# Editing a nanobody against a bacterial DUF4258 protein

The target was a bacterial DUF4258 domain-containing protein, possibly just one domain of it: MIRYDPHAFFQINRREILTSLVEETIANPDKIETKGNKCSFLKCYPERRKMLRVVTREDDHEYVITAYFDRRKPCG

The starting binder was this nanobody: QVQLVEYGGGSVQAGGYLRLSCVASGSIISDYYVGWYRQAPGKERELVASIEDGDTTYYADSVKGRFTISRDNAKNTVYLQMNSLKPEDTAVYYCAAIHKKPGGLVYWGQGTQVTVSS

Predicted complex (target, then binder):
Amino acid sequence: MIRYDPHAFFQINRREILTSLVEETIANPDKIETKGNKCSFLKCYPERRKMLRVVTREDDHEYVITAYFDRRKPCG
Amino acid sequence: QVQLVEYGGGSVQAGGYLRLSCVASGSIISDYYVGWYRQAPGKERELVASIEDGDTTYYADSVKGRFTISRDNAKNTVYLQMNSLKPEDTAVYYCAAIHKKPGGLVYWGQGTQVTVSS
């Protein structure tokens, strides 16, 4: 079951990122990046023309640290 | 584990007011960050208001100035005061809580219907 860093949960929602998108991105990513103790799941949402980045703990991919639409990674 | 139940929904005319209650059991609500969400038919659930670190509050732009979130620790309850209601506020309202300590699950109430008539 997906769990959230307490500071992240409402911040993600304020960014207009639905929890369903976070879950979908972890379940079916287009790309996975690992750096240090964090793992990023990236998925293209063509209607937004942007890549959603969901950052989790590397040792626990069900623990969400943050999520945001990554302007550095456009997709269409 | 916390259990959340929403009360106070109902039908009102536009310009009216309602106060929703989110009553917690099984845990102390002050150990949680709490938010109110709503879901209108055919739409995604959206954050309306939250009460977080240091009792800092957040409000969605669509409700700012009209809605107020508050907490009563003695009653283990979080409120949403909704003033100047509009038909666009019609939705099922849910409270949600996440424990302040890391690793927490998100807990949801069952929801309460709010209907605002023209």
């Amino acid at each position: 079951m997906i769990r959230y860093d307490p500071h992240a949960f409402f911040q993600i929602n304020r960014r207009e990122i639905l929890t369903s998108l976070v879950e979908e991105t972890i379940a079916n990513p287009d790309k996975i990046e690992t750096k240090g103790n964090k793992c990023s799941f990236l998925k293209c949402y063509p209607e937004r023309r942007k890549m959603l980045r969901v950052v989790t703990r590397e040792d626990d991919h069900e623990y969400v640290i943050t999520a945001y639409f990554d302007r550095r990674k456009p997709c269409g | 584990q916390v259990q959340l139940v929403e009360y106070g929904g109902g039908s009102v005319q536009a310009g009216g007011y309602l106060r929703l209650s989110c009553v917690a059991s099984g845990s102390i609500i002050s150990d949680y960050y709490v938010g109110w969400y709503r879901q209108a038919p055919g739409k995604e659930r959206e954050l309306v208001a939250s009460i977080e670190d240091g009792d800092t509050t957040y409000y969605a732009d669509s409700v700012k100035g009209r809605f107020t979130i508050s907490r009563d620790n003695a009653k283990n309850t979080v409120y949403l005061q909704m003033n100047s209601l509009k038909p666009e506020d019609t939705a099922v309202y849910y409270c949600a809580a996440i424990h302040k300590k890391p690793g927490g699950l998100v807990y949801w109430g069952q929801g309460t219907q709010v209907t605002v008539s023209s």

The site lay near the target's N-terminus, with P6, H7, F9, F10, N13 and R14 in helices and M1, R3, Y4 and L18 in loops. The nanobody met it with all three CDRs and part of its framework. Numbering is sequential along each chain and follows no antibody scheme.

All structures and binding outcomes were computed rather than measured. Each mutant was made from, and compared with, the best design so far, called the incumbent.

## V to I at position 34, G to D at 35, S to D at 50

The binder's V34 and G35 in CDR1 grazed target F10, and its S50 in CDR2 packed against that ring. Together, the three edits weakened predicted binding, and the starting design stayed. The mutant had no reliable pose. Two carboxylates beside a phenyl ring may have been costly to bury, but no edit could be blamed individually.

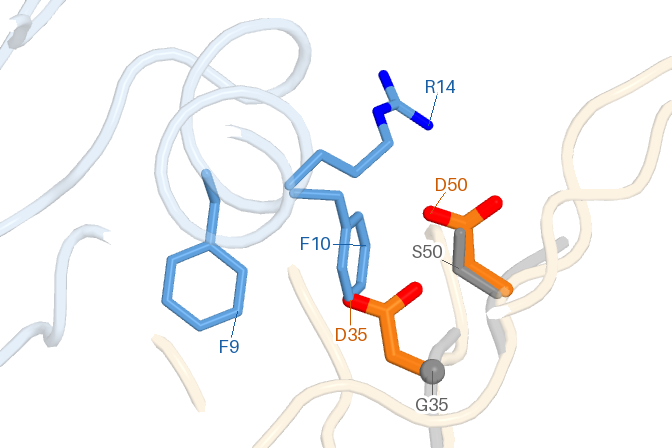
S to D at 50 and G to D at 35, laid onto the incumbent's pose near target F9, F10 and R14, with old side chains gray, new ones orange and target residues blue. Each close-up shows one of several predicted models, with close polar atoms joined by dashes; only those that persist from model to model count as bonds in the text.

## D to E at position 53

In CDR2, the binder's D53 hydrogen-bonded to target H7. The model said that lengthening it left the interface about as strong, so the edit was not kept. E53 packed against target H7 without the hydrogen bond, and binder I98 picked up target F9. The gains and the loss may have cancelled.

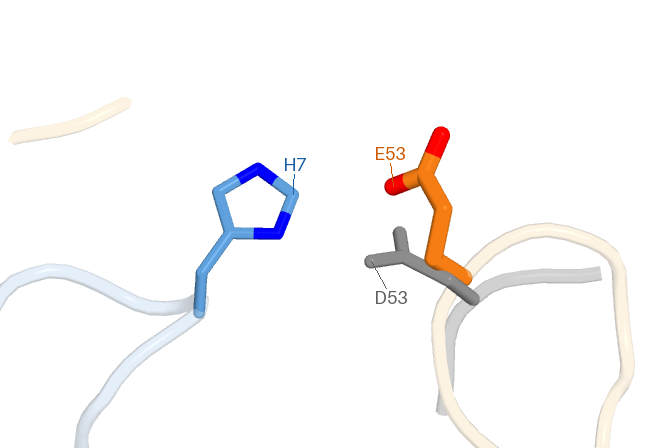
D to E at 53, with target H7.

## G to K at position 35, S to R at 50, I to T at 98

Binder G35 and S50 lay by target F10, while I98 in CDR3 rested on target Y4 and P6. Against the incumbent, the computed outcome was negative for binding, and the edits were dropped. No dependable pose emerged. Long cations could have crowded the ring, and threonine offered less nonpolar surface, but these effects were not separated.

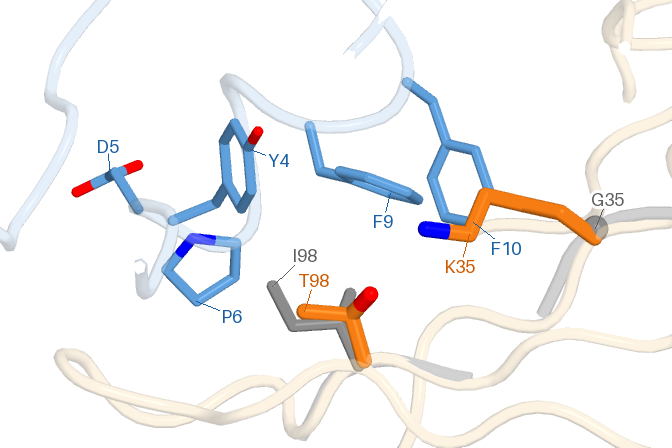
I to T at 98 and G to K at 35, laid onto the incumbent's pose near target Y4, D5, P6, F9 and F10.

## Y to F at position 33, D to E at 53, Y to P at 58

The binder's Y33 in CDR1 packed on target P6 and F10. In CDR2, its D53 bonded to target H7 and its Y58 lay against target R14. These edits greatly strengthened predicted binding, and the mutant became the incumbent.

Binder F33 kept both contacts and added target H7, which E53 now both packed against and hydrogen-bonded. Binder P58 still met target R14. Elsewhere, binder I98 took over target F9 from Y37, and binder E44 left target L18. Removing the hydroxyl may have suited a largely nonpolar patch, and proline may have stiffened the backbone. Since the glutamate alone had been neutral, the gain presumably needed at least one of the other edits.

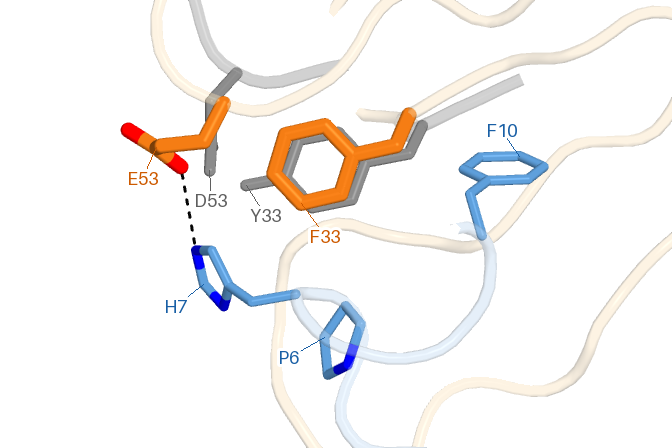
Y to F at 33 and D to E at 53, with target P6, H7 and F10.

## K to R at position 100

Binder K100, in CDR3, only brushed target P6. The model said arginine weakened the interface sharply, and lysine stayed. R100 brushed the same proline, while binder L47 lost its packing on target R14. The contacts did little to explain so large a drop from an edit that preserved charge.

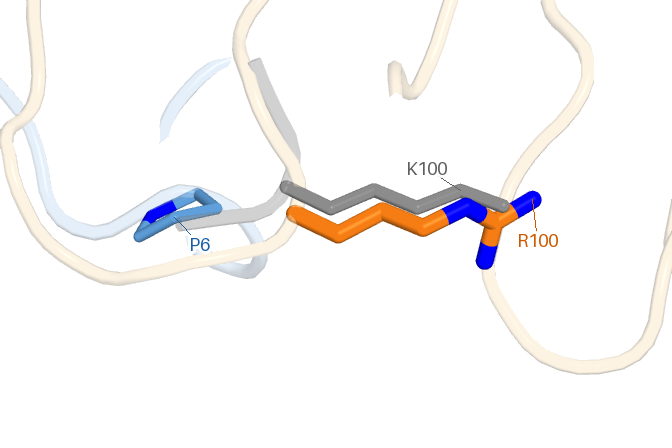
K to R at 100, with target P6.

## G to D at position 103

The binder's G103 in CDR3 made glancing contact with target R3 and Y63. The computed effect on binding was negative, and the incumbent stood. D103 only skimmed target R3. Packing shifted around target F9, F10 and L18, and two hydrogen bonds disappeared: binder Y37 to target N13, and binder E53 to target H7. Those losses plausibly outweighed the new packing.

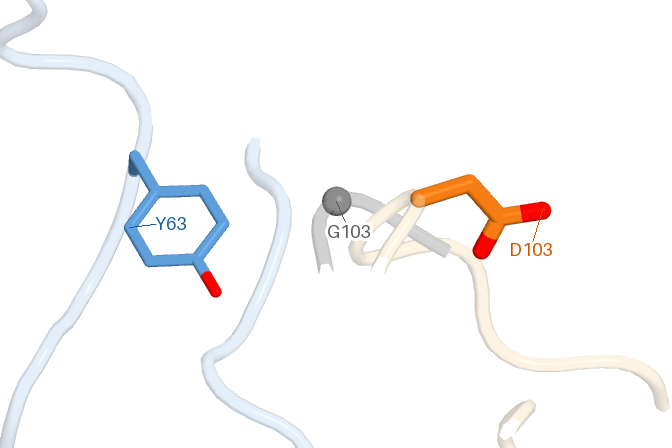
G to D at 103, with target Y63.

## L to R at position 105

Binder L105, also in CDR3, packed against target M1 and R3. Arginine greatly weakened predicted binding and was rejected. R105 held no consistent contact with the target. Leucine had probably suited the methionine and the aliphatic stem of target R3, whereas arginine brought like charges together.

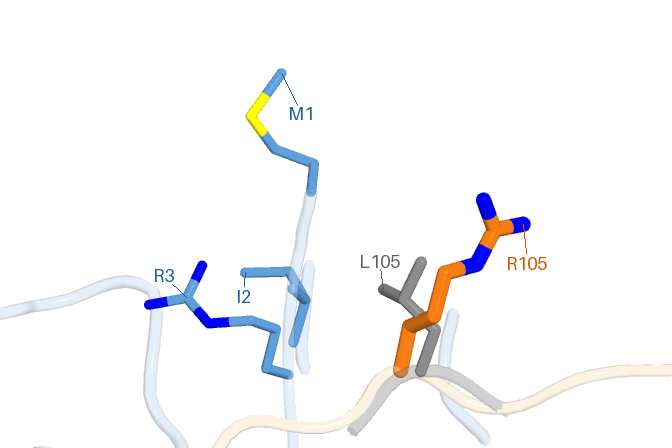
L to R at 105, with target M1, I2 and R3.

## G to K at position 104

The binder's G104 lay lightly against target R3 and Y4. The model said lysine made the interface much weaker, so glycine was retained. The mutant could not be placed with confidence. The loop may have needed glycine's small size or backbone freedom to approach the target here.

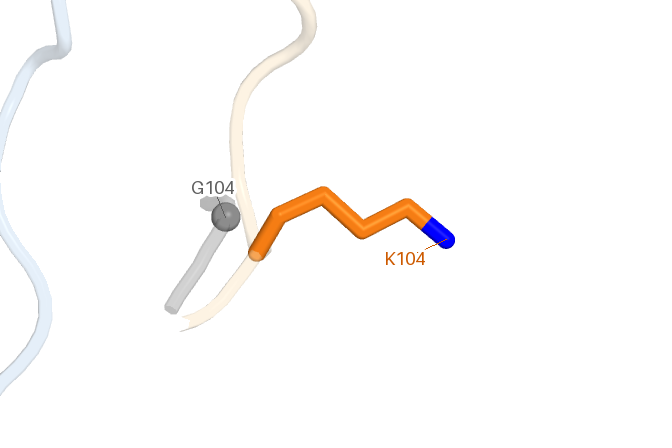
G to K at 104, laid onto the incumbent's pose, with no target residue close enough to draw.

## E to N at position 53

Binder E53 packed against target H7 and hydrogen-bonded to it. Relative to the incumbent, the computed outcome was strongly negative for binding, and glutamate stayed. No convincing pose was found. Both aspartate and glutamate had been accommodated here, so the charge probably mattered more than the length, perhaps because a carboxylate is a better partner for histidine than a neutral amide.

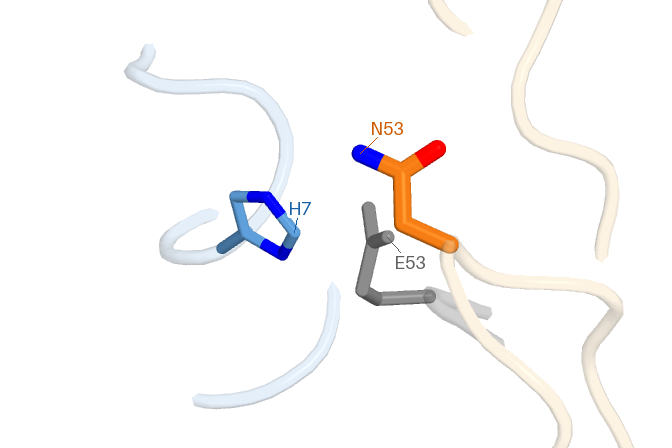
E to N at 53, with target H7.

## K to P at position 101

In CDR3, binder K101 had only marginal contact with target P6. Proline reduced predicted binding by a large margin and was discarded. Yet P101 packed on target P6, the backbone of binder P102 hydrogen-bonded to target Y63, and binder Y37 and I98 gained target F9 and F10, respectively. These additions did not explain the result, though consecutive prolines may have constrained the loop unfavorably.

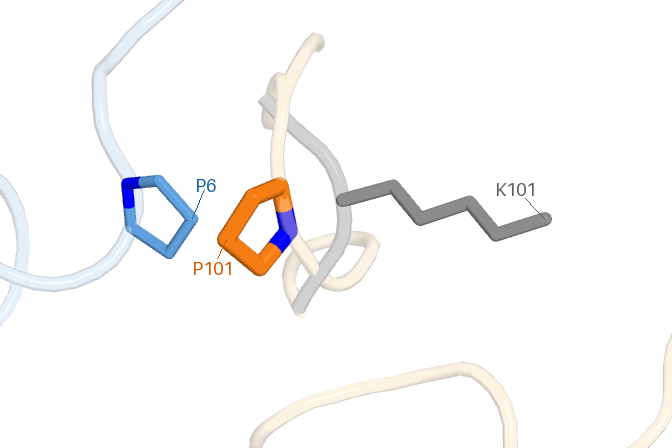
K to P at 101, with target P6.

## L to K at position 105

This edit again replaced the binder leucine resting on target M1 and R3. The model said it weakened the interface severely, and the incumbent was unchanged. No trustworthy pose resulted. Lysine and arginine together suggested that this spot favored a nonpolar side chain over a cation.

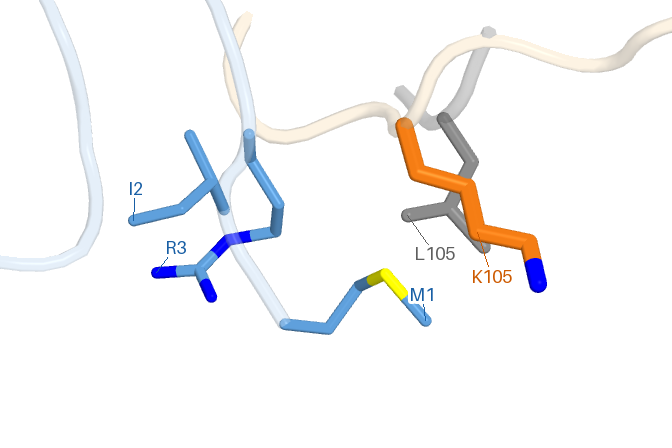
L to K at 105, with target M1, I2 and R3.

## G to A at position 103, G to D at 104, V to W at 106

Binder G103 grazed target R3 and Y63, G104 grazed target R3 and Y4, and V106 packed on target F9. The computed outcome was heavily negative for binding, and none of the edits was kept. The pose was uncertain. Losing both glycines could have restricted CDR3, or tryptophan could have been too bulky, but the mutant did not distinguish these possibilities.

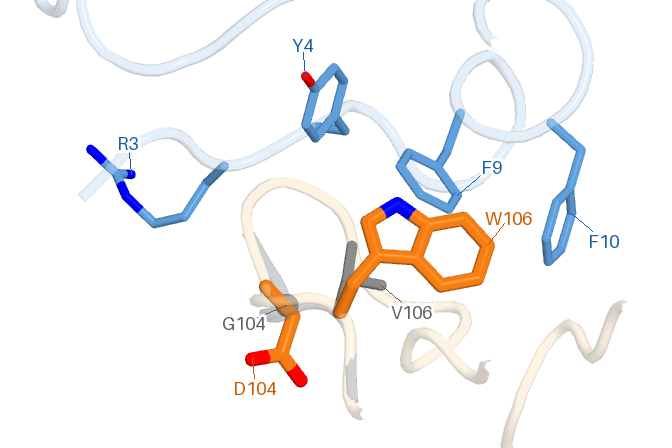
V to W at 106 and G to D at 104, laid onto the incumbent's pose near target R3, Y4, F9 and F10.

## G to S at position 35

Binder G35 just reached target F10. Serine greatly weakened predicted binding, so glycine remained. The model settled on no clear pose, as with the mutants carrying aspartate or lysine here. With even a small side chain disfavored on its own, glycine's role was probably to leave room for the target's ring.

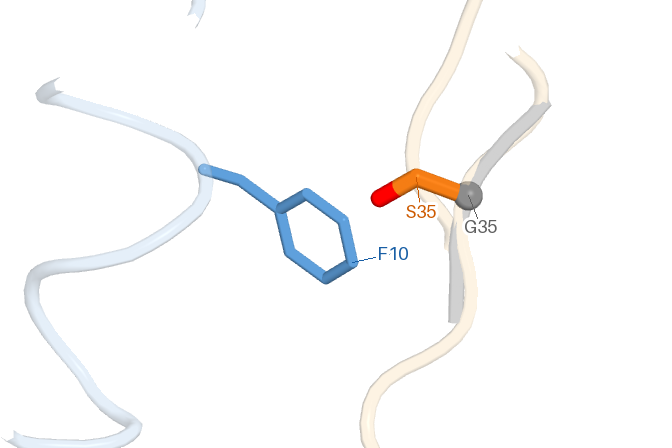
G to S at 35, laid onto the incumbent's pose near target F10.

## P to R at position 102

The binder's P102 in CDR3 brushed target P6 and Y63. The model said arginine strengthened the interface, and this mutant became the incumbent.

R102 touched the same residues just as lightly. Binder Y37 regained target F9, E44 regained target L18, and V106 added target Y4. Meanwhile, binder L47 lost target R14, I98 lost target P6, and E53 lost its hydrogen bond to target H7. The benefit was probably indirect, perhaps from letting CDR3 resettle without the proline.

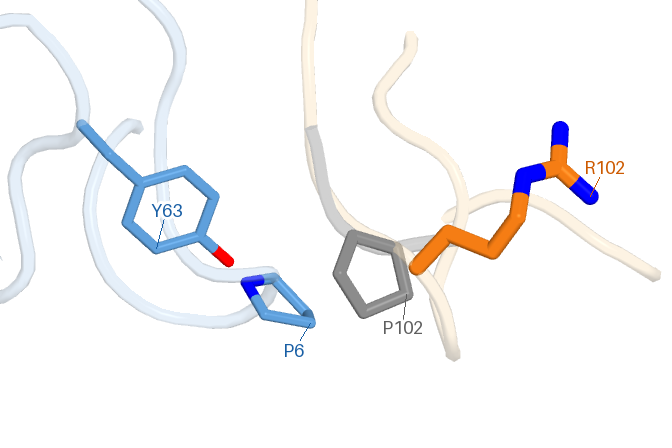
P to R at 102, with target P6 and Y63.

## G to D at position 103, beside R102

In the new incumbent, binder G103 skimmed target Y4, D5 and P6. The computed outcome of aspartate was positive for binding, and the mutant took over as incumbent.

D103 itself only grazed target R3. However, binder S50 gained a hydrogen bond to target R14, E53 recovered its bond to target H7, and I98 returned to target P6. Binder Y37, E44 and L47 gave up packing on target F9, L18 and N13, respectively. The same edit had been unfavorable beside P102, so its effect depended on its neighbor. Arginine may have balanced the charge or allowed a loop shape that proline did not.

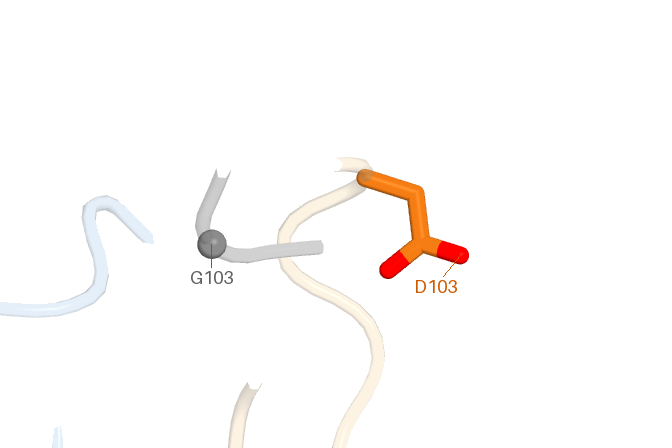
G to D at 103, with the old binder laid onto the new pose and no target residue close enough to draw.

## A to P at position 96

At the base of CDR3, binder A96 lightly touched target F10. Proline greatly weakened predicted binding and was not kept. P96 touched the ring just as lightly, and binder E44 regained target L18, but the bond from binder S50 to target R14 was lost. Proline lacks a backbone NH and may have disturbed the strand supporting the loop.

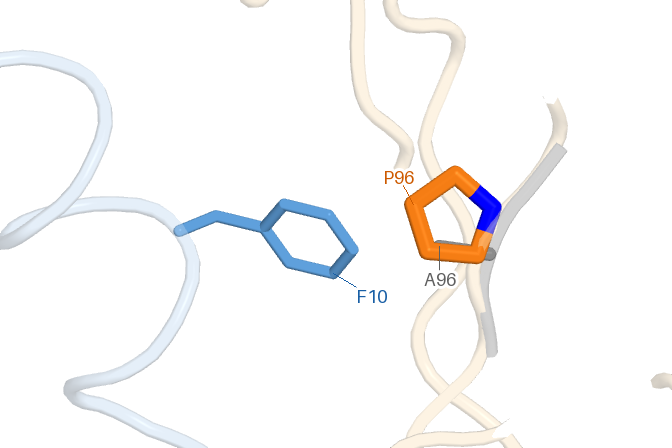
A to P at 96, with target F10.

## The final design and what the target wants

The best design carried Y to F at position 33, D to E at 53, Y to P at 58, P to R at 102 and G to D at 103. Its modelled interface was confident, and its predicted binding was far better than that of the start.

Its sequence was: QVQLVEYGGGSVQAGGYLRLSCVASGSIISDYFVGWYRQAPGKERELVASIEEGDTTPYADSVKGRFTISRDNAKNTVYLQMNSLKPEDTAVYYCAAIHKKRDGLVYWGQGTQVTVSS

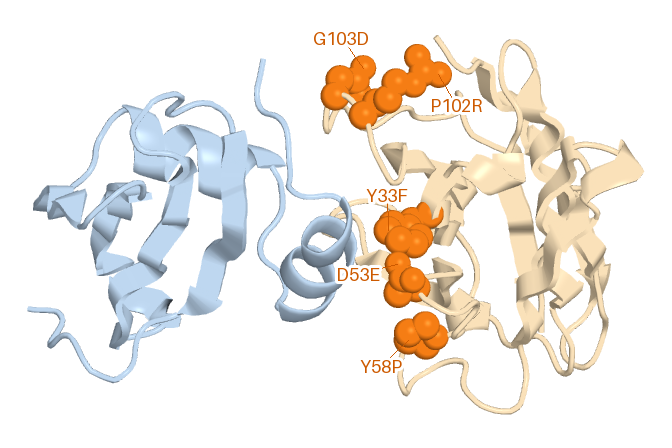
The whole final complex, with the target pale blue, the binder pale orange and side chains that differ from the start as orange spheres.

The predictions favored a largely nonpolar cradle for target F10, formed by binder F33, Y37, L47, S50 and E52, with glycine at 35 apparently leaving room. Polar contacts lined its edge. Binder Y37 hydrogen-bonded to target N13, and an acidic residue at 53 paired with target H7. Target R14 received a salt bridge from binder E52, a hydrogen bond from S50 and packing from L47 and P58.

In CDR3, the favored design used aliphatic side chains: I98 on target Y4, P6 and F9, L105 on target M1 and R3, and V106 on target Y4 and F9. Binder G104 made a backbone-to-backbone hydrogen bond with target Y4. Arginine was preferred to proline at binder position 102, and aspartate at 103 helped only alongside it.

The predictions argued against replacing the binder's glycines at 35 and 104, putting a cation at 105, neutralizing 53, or introducing proline at 96 or 101. They also preferred lysine to arginine at 100, a reminder that lightly contacting positions were not necessarily free to change.